# Substitutions at a nanobody's interface with a Streptomyces RidA protein

The starting design is a 115-residue nanobody (VHH) that sits against helices and neighbouring loops of a RidA family protein from an unclassified Streptomyces. All structures and binding effects here are predictions from computer-generated interfaces, and none is measured.

Target sequence: MSDRITRINPRGLHETPGYHHITVVEAGRTAYLAGQCPLDEAGTVVGRGDHAAQAARVAANSLIALAAVGARPEDVVRSVIYVVSERTPVLSAVWKAFNASPLGPAFSTASTLLGVAQLGFTGQLVELDLTVALPA

Starting design: QVQLQESGGGLVQAGGSLRLSCAVSGITVSKLYTYWYRQAPGKQRELVAIIAPEGRTAYADSAKGRFTISRDNTKNTVYLQMDNLKPEDTAVYYCNAFYDSKNYWGQGTQVTVSS

In silico complex, binder last:
């Protein structure tokens, strides 16, 4: 756990389902991950029509990206989850899947969950945008 | 019921090798994202290696070039081959699987590398 990162839930804001309202990061190196997509190494969408399968692939791809820069899920300071759906139960299921995965600690930080009409790859239902405070 | 059982840990001299096994029951290993993690005393758990259902692998920087994750579908077992071991590799090693939005952990196996 980096001493660079402070997570705060101030009084007067709602209780969250696991994220923090505020994440404060001291000066240091920051990595901005490209949006992680449910693609295999060949660039093919895995788990078409299946939000849970796509969340699992996105979580695995994100863990690979984090490992490449020497970071852990706990070093994530901002997460944005994009889900192709108009239905809040589908969004909640994707949130739950990410929190249950090995990437779960990445969602204790400042987090946003959005339903969207479309993502960039045909058949893509899930995308994850992570910002990381790199360890010293 | 999905269950994971690690084995193969032990005491080894620096420069030596060990192979860890993660025996899986209740599901076919080729359906799983399987991970090796380790946790040294007083430190947080860290990722070591990943094997995807299609067999693609990836490694944390600390493991690259020294560790190999693999899978034997006929034995329903995932392996971590650890070569050129260093004292800083001393940790409890955990097998983890993620499938159908559920997370499964083994009990861990101790690896101790003496200098």
């Amino acid at each position: 756990m980096s001493d660079r990162i402070t997570r705060i839930n101030p009084r007067g804001l709602h209780e969250t389902p696991g994220y923090h309202h505020i994440t404060v990061v001291e000066a240091g190196r920051t990595a901005y991950l490209a949006g992680q997509c449910p693609l295999d190494e060949a660039g093919t969408v895995v788990g078409r029509g299946d939000h849970a399968a796509q969340a699992a692939r996105v979580a695995a791809n994100s863990l690979i990206a984090l490992a490449a820069v020497g970071a852990r899920p706990e070093d994530v300071v901002r997460s944005v989850i994009y889900v192709v759906s108009e239905r809040t139960p589908v969004l909640s299921a994707v949130w739950k899947a990410f929190n249950a995965s090995p990437l779960g600690p990445a969602f204790s930080t400042a987090s946003t969950l959005l339903g969207v009409a479309q993502l960039g790859f045909t058949g893509q239902l899930v995308e994850l945008d992570l910002t990381v405070a790199l360890p010293a | 019921q999905v269950q994971l059982q690690e084995s193969g840990g032990g005491l080894v001299q620096a420069g030596g090798s060990l192979r860890l096994s993660c025996a899986v029951s209740g599901i076919t290993v080729s359906k799983l994202y399987t991970y090796w993690y380790r946790q040294a005393p007083g430190k947080q758990r860290e990722l070591v290696a990943i094997i995807a259902p299609e067999g693609r692998t990836a490694y944390a920087d600390s493991a690259k070039g020294r560790f190999t994750i693999s899978r034997d579908n006929t034995k329903n077992t995932v392996y971590l081959q650890m070569d050129n071991l260093k004292p800083e590799d001393t940790a409890v090693y955990y097998c983890n699987a993620f499938y159908d939005s559920k997370n499964y952990w083994g009990q861990g196996t101790q690896v101790t590398v003496s200098s």

Numbering runs sequentially along each chain, with no antibody scheme. Target residues are always labelled as such, and all others belong to the binder.

In CDR1, Y33 lies across target A56, R57 and A60 and hydrogen-bonds to the arginine, while Y35 meets target L63 and P102. In CDR2, I50 and A58 rest on target I64, E54 forms a salt bridge with target R57, and R56 lies against target D40 and E41. F98 in CDR3 covers target A56, A100, S101 and P102. From the framework, L47 touches target L63 and Q44 hydrogen-bonds to target R72.

## Design 1: F98->Y and N103->S

Both substitutions are in CDR3, where F98 covers target A56, A100, S101 and P102, and N103 only grazes target A100 and P102. Against the target, this variant is predicted to perform far better than the starting design.

Y98 keeps the ring's contacts and adds a hydrogen bond to the backbone of target A97, while S103 remains peripheral. The new hydroxyl is a plausible source of the gain, but neither substitution is tested alone. Both are carried forward.

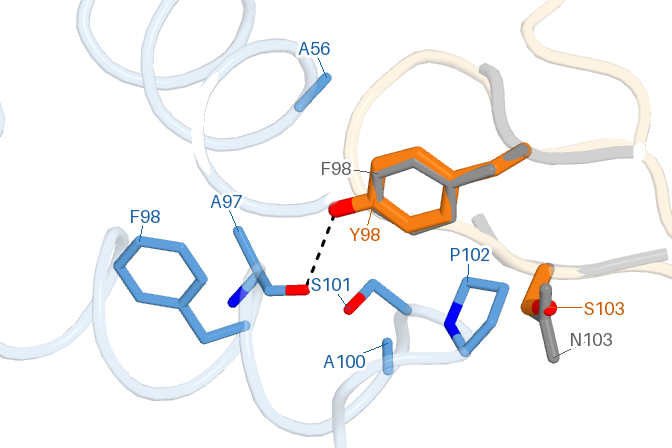
F98->Y and N103->S beside target A56, A97 and A100 to P102, with old side chains gray, new ones orange and target residues blue. Dashes in these pictures mark polar contacts in a single prediction; the text counts only contacts that most of the models share.

## Design 2: Y33->I

Y33 in CDR1 lies along the helix bearing target A56, R57 and A60. Carrying Y33->I, the binder is predicted to bind far worse than the best design so far.

Isoleucine touches the same residues. In the framework, Y37 loses a contact with target P102, and Q44 regains its starting hydrogen bond to target R72. A compact, branched side chain probably covers this helix less well than a flat ring.

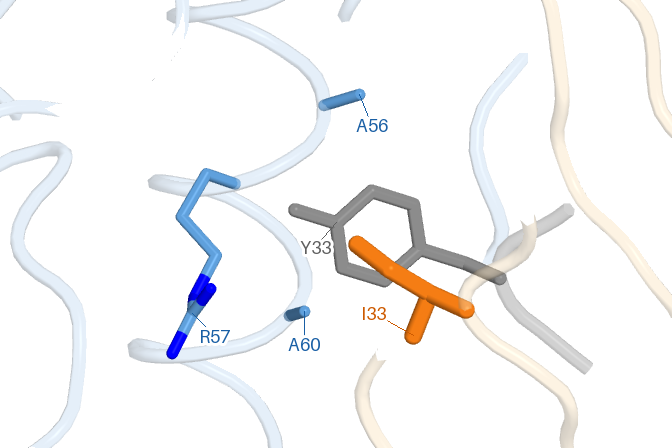
Y33->I beside target A56, R57 and A60.

## Design 3: R56->W

In the best design so far, R56 of CDR2 leans on target E41, a loop residue. Bearing R56->W, the binder is expected to bind more strongly.

Tryptophan keeps that contact and reaches target R57 and A60, while Y35 and I50 also settle onto target A60. The broad indole seems to bridge loop and helix, and it removes a positive charge from the vicinity of target R57. W56 is carried forward.

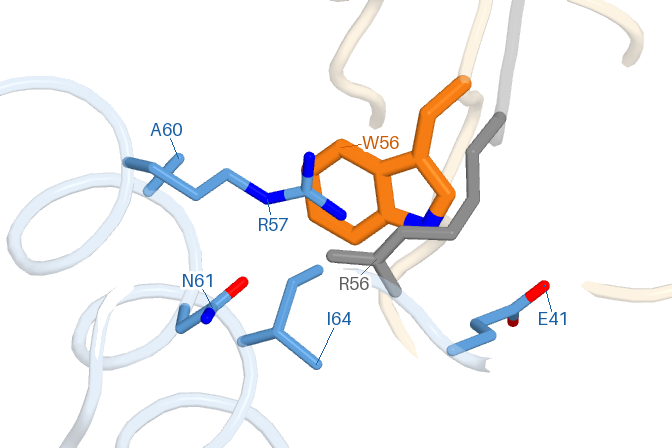
R56->W with target E41, R57, A60, N61 and I64.

## Design 4: Y98->W

Y98 rests on target A56, A100 and S101 and hydrogen-bonds to the backbone of target A97. The Y98->W variant is predicted to perform far worse than the best design so far.

Tryptophan preserves these interactions and adds packing against target A97 and P102, although Y35 loses target A60. The contacts do not readily explain so large a drop. The bigger ring may disturb how its neighbours sit.

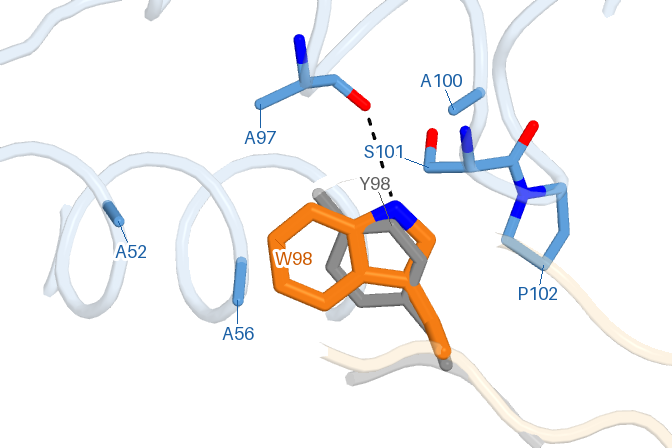
Y98->W among target A52, A56, A97 and A100 to P102.

## Design 5: I50->F

I50 in CDR2 sits against the nonpolar side chains of target A60 and I64. With I50->F, predicted binding is far worse than for the best design so far.

Phenylalanine touches the same pair, and Y98 picks up target P102, but W56 comes away from target A60. The ring may be too bulky for a space that isoleucine already fills.

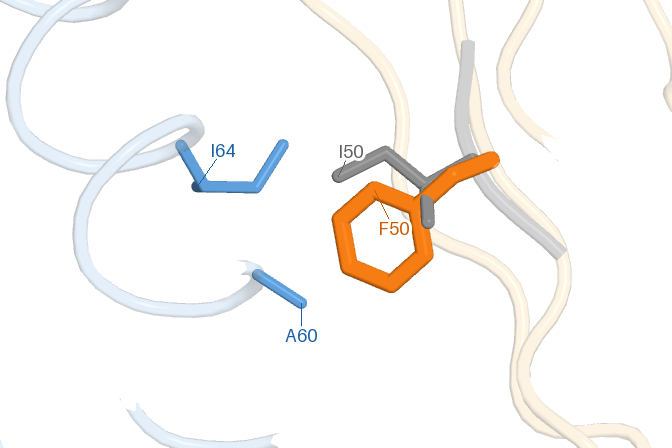
I50->F beside target A60 and I64.

## Design 6: Y35->R

Y35 in CDR1 contacts target A60, L63 and P102. Bearing Y35->R, the binder is expected to bind much less strongly than the best design so far.

The variant cannot be placed reliably on the target, so its contacts are unknown. A likely difficulty is the cost of burying a charge on a nonpolar patch.

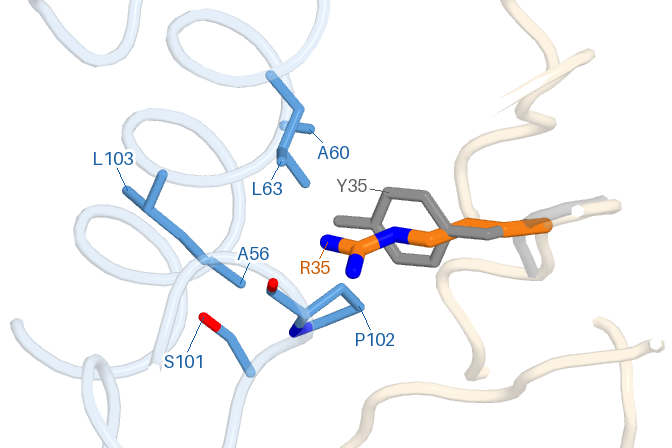
Y35->R laid onto the earlier design's pose, near target A60, L63 and P102.

## Design 7: Y35->R and A58->V

Arginine again replaces the ring touching target A60, L63 and P102, while valine replaces A58, which touches target I64. This variant is predicted to perform far worse than the best design so far.

Again no dependable pose emerges. Since Y35->R is very damaging by itself, the result says little about valine.

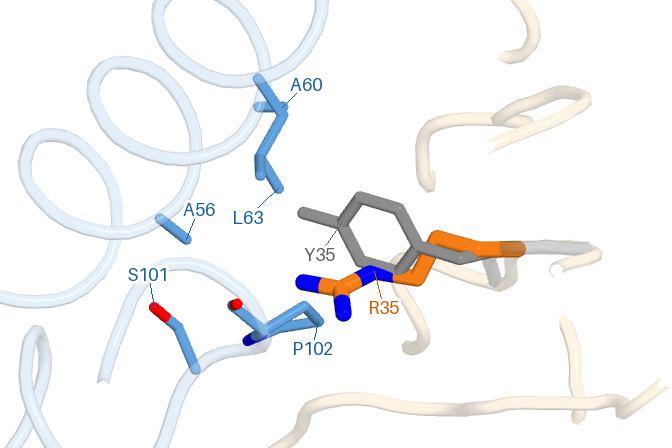
Y35->R laid onto the earlier design's pose, with target A56, A60, L63, S101 and P102.

## Design 8: E54->I

E54 in CDR2 pairs its negative charge with target R57. Carrying E54->I, the binder is predicted to bind far worse than the best design so far.

The modelled placement is too uncertain to read contacts from. Isoleucine cannot form a salt bridge, which suggests that the charge pair helps anchor CDR2.

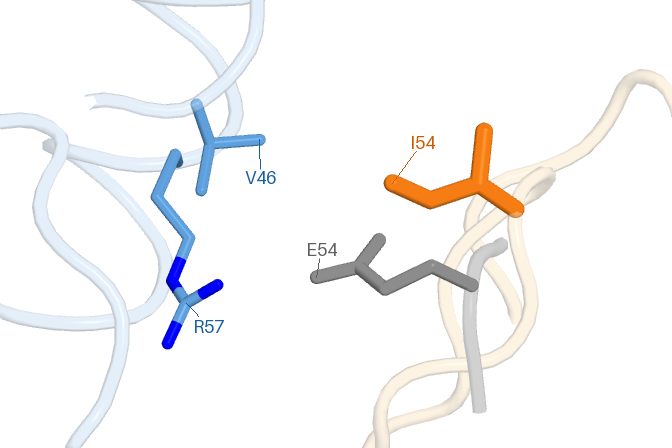
E54->I with target V46 and R57.

## Design 9: Y98->L

Leucine replaces the tyrosine that covers target A56, A100 and S101 and bonds to the backbone of target A97. The binder is expected to bind much less strongly than the best design so far.

L98 retains target A56 and S101 but loses target A100 and the hydrogen bond, and Y35 slips off target A60. Together with the tryptophan result, this suggests a site suited to tyrosine's particular size and polar tip.

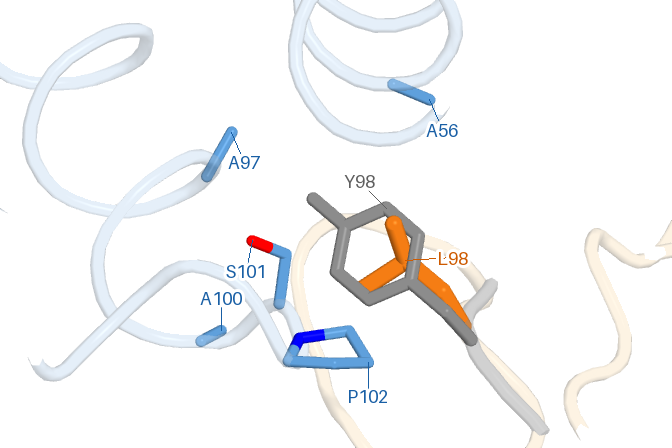
Y98->L beside target A56, A97 and A100 to P102.

## Design 10: A58->P

A58 in CDR2 sets its small side chain against target I64. The A58->P variant is predicted to perform better than the best design so far.

Proline keeps this contact. W56 now also reaches target N61, while Y35 loses target A60. Because proline restricts the backbone, it may hold CDR2 in a shape that presents W56 well. P58 is carried forward alongside W56, Y98 and S103.

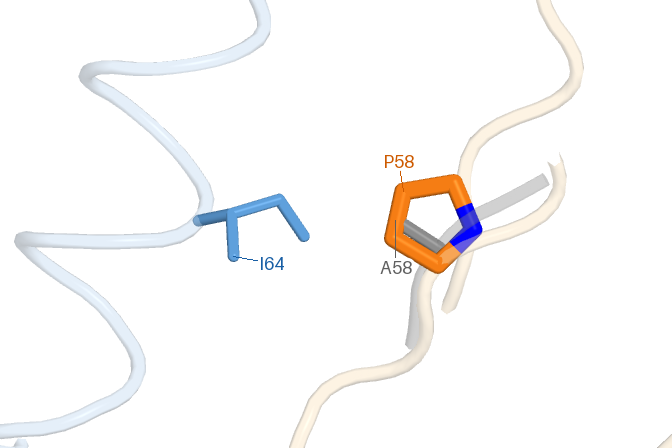
A58->P beside target I64.

## Design 11: W56->S

W56 now spans target E41, R57, A60 and N61. Carrying W56->S, the binder is predicted to bind worse than the best design so far.

Serine hydrogen-bonds to target R57, and L47 gains contact with target I64, but the indole's packing is gone. The new bond, which must compete with water, apparently cannot repay the lost surface.

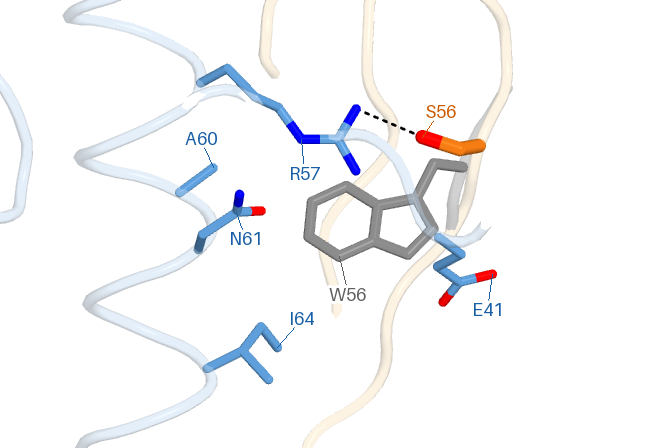
W56->S with target E41, R57, A60, N61 and I64.

## Design 12: Y33->R

Arginine replaces the ring lying over target A56, R57 and A60. Bearing Y33->R, the binder is expected to bind much less strongly than the best design so far.

R33 touches only target R57, bringing positive charges together. Q44 gains a hydrogen bond to target R72, but I50 loses target A60, and S103 loses a hydrogen bond that it makes to the backbone of target A100 in design 10. Repulsion probably compounds the loss of the ring, which was costly even with uncharged isoleucine.

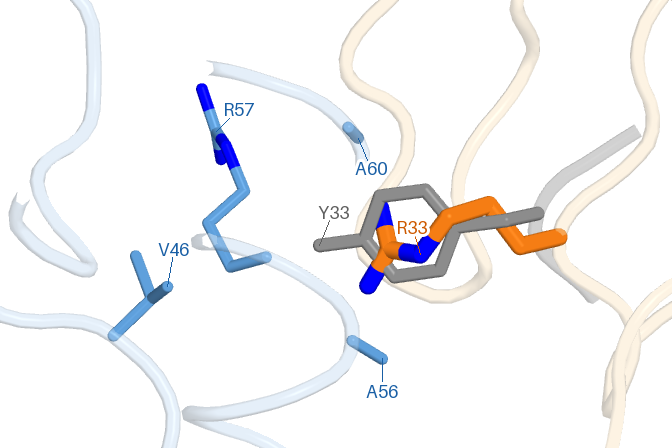
Y33->R near target V46, A56, R57 and A60.

## Design 13: I50->N and Y59->L

In CDR2, I50 contacts target A60 and I64, while Y59 merely brushes target I64. This variant is predicted to perform worse than the best design so far.

L59 settles against target I64, but N50 hardly reaches it, and neither N50 nor W56 contacts target A60. A polar side chain on this nonpolar surface is the likelier cause, though the two effects cannot be separated.

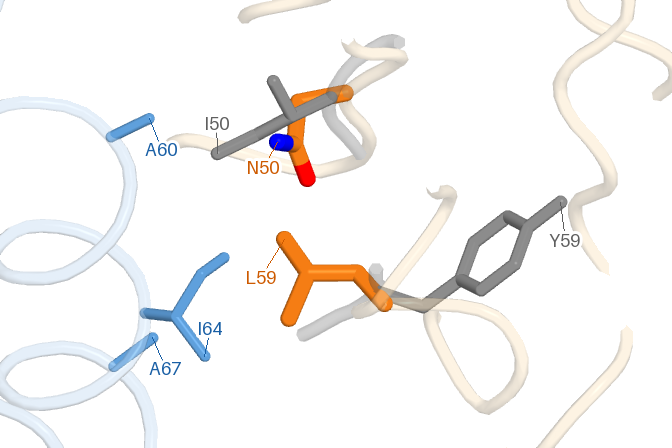
I50->N and Y59->L beside target A60, I64 and A67.

## Design 14: Y35->F and Y98->L

Y35 touches target L63 and P102, and Y98 covers target A56, A100 and S101 while bonding to target A97. Carrying both substitutions, the binder is predicted to bind far worse than the best design so far.

F35 preserves the tyrosine's contacts, whereas L98 again keeps only target A56 and S101. Y98->L was very costly alone and could explain the drop, so the value of the Y35 hydroxyl remains open.

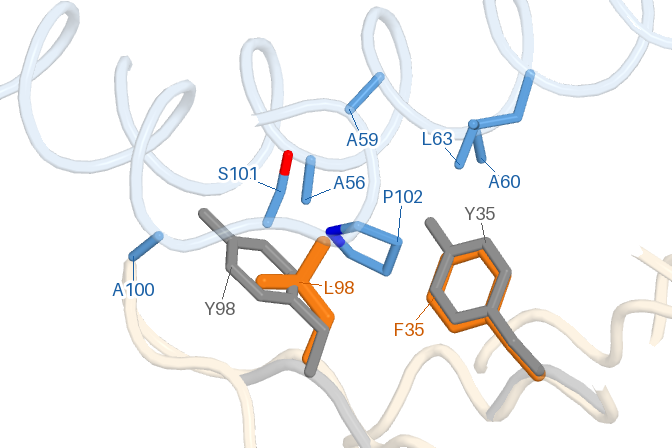
Y35->F and Y98->L among target A56, L63 and A100 to P102.

## Design 15: P58->T

P58 rests on target I64. Bearing P58->T, the binder is expected to bind much less strongly than the best design so far.

Threonine still touches target I64, but W56 loses target N61, the contact that arrived with proline. This fits a role for position 58 in shaping CDR2, and threonine's branched, polar side chain may also fit poorly.

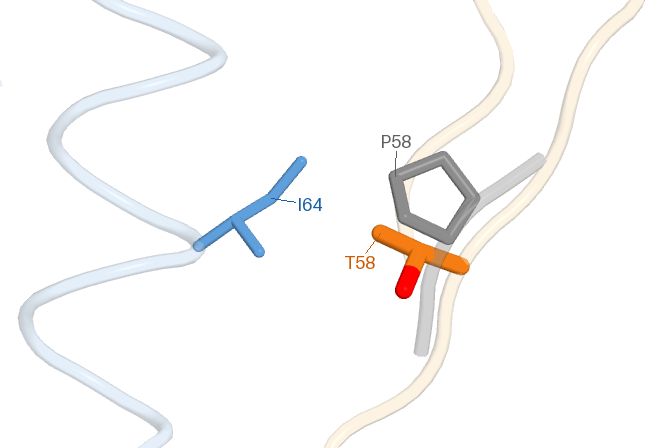
P58->T beside target I64.

## Design 16: Y35->H and W56->I

Y35 meets target L63 and P102, and W56 stretches over target E41, R57, A60 and N61. This variant is predicted to perform far worse than the best design so far.

H35 keeps only target P102, and I56 finds no lasting contact. S103 loses its bond to target A100, while Q44 gains one to target R72. Reduced packing at either substituted position, or both, could be responsible.

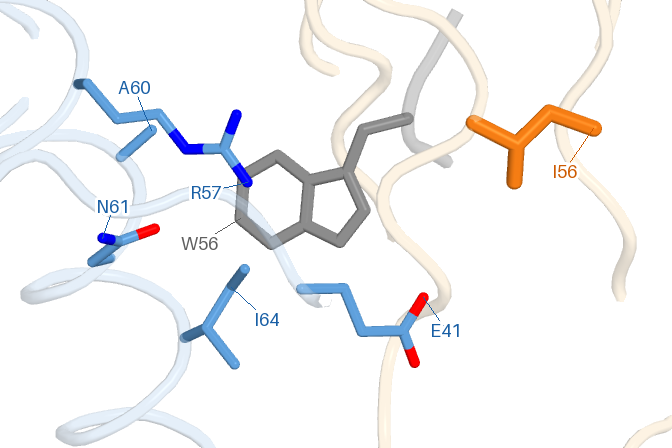
W56->I with target E41, R57, A60, N61 and I64.

## Design 17: P58->L

Leucine replaces the proline touching target I64. Carrying P58->L, the binder is predicted to bind far worse than the best design so far.

As with threonine, the direct contact survives while W56 loses target N61. Compactness and backbone shape seem to matter more here than added hydrophobic bulk.

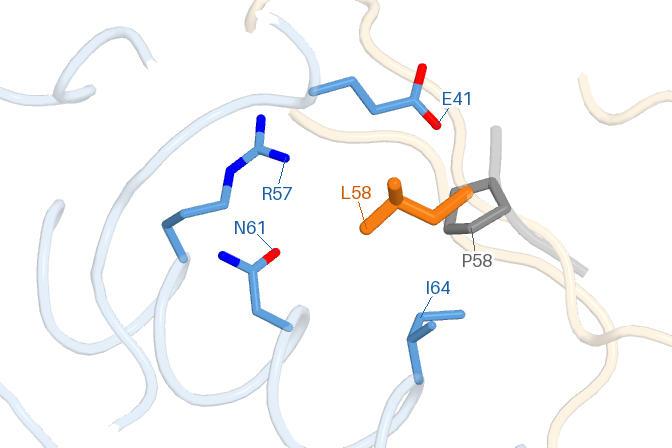
P58->L with target E41, R57, N61 and I64.

## The final design

The best overall is design 10, which carries R56->W, A58->P, F98->Y and N103->S. It is predicted to bind far better than the start, and its interface is modelled with confidence.

Final sequence: QVQLQESGGGLVQAGGSLRLSCAVSGITVSKLYTYWYRQAPGKQRELVAIIAPEGWTPYADSAKGRFTISRDNTKNTVYLQMDNLKPEDTAVYYCNAYYDSKSYWGQGTQVTVSS

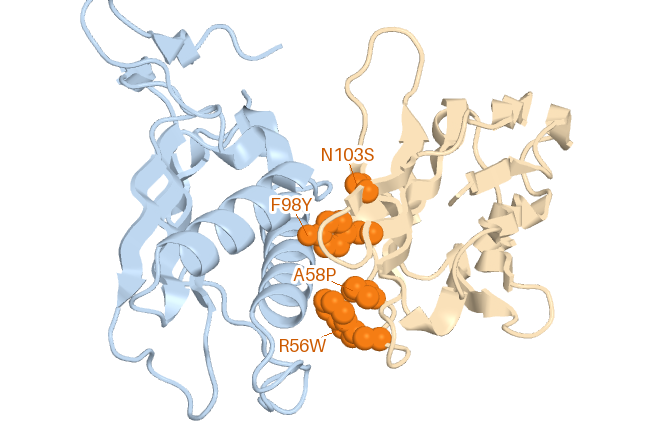
The whole final complex, with the target pale blue, the binder pale orange and the side chains that differ from the start as orange spheres.

## What this target wants from a binder

The predictions favor well-fitted cover of the largely nonpolar surface formed by target A56, A60, L63, I64 and P102. Tyrosines at binder positions 33 and 35 and a medium-sized aliphatic side chain at 50 supply much of it, supported by framework Y37 and L47. Around target R57, they favor an acidic partner at 54 and a broad aromatic ring at 56, with a compact proline nearby at 58.

In CDR3, tyrosine is the preferred residue tried at 98, combining packing with a hydrogen bond to the backbone of target A97. S103 bonds to the backbone of target A100, although its own contribution is untested.

The predictions disfavor arginine at 33 or 35, loss of the charge at 54, small or aliphatic replacements for the rings at 33, 56 and 98, and extra bulk at 50, 58 or 98. Keeping or adding contacts is not enough unless the side chain also suits the site in size, shape and charge.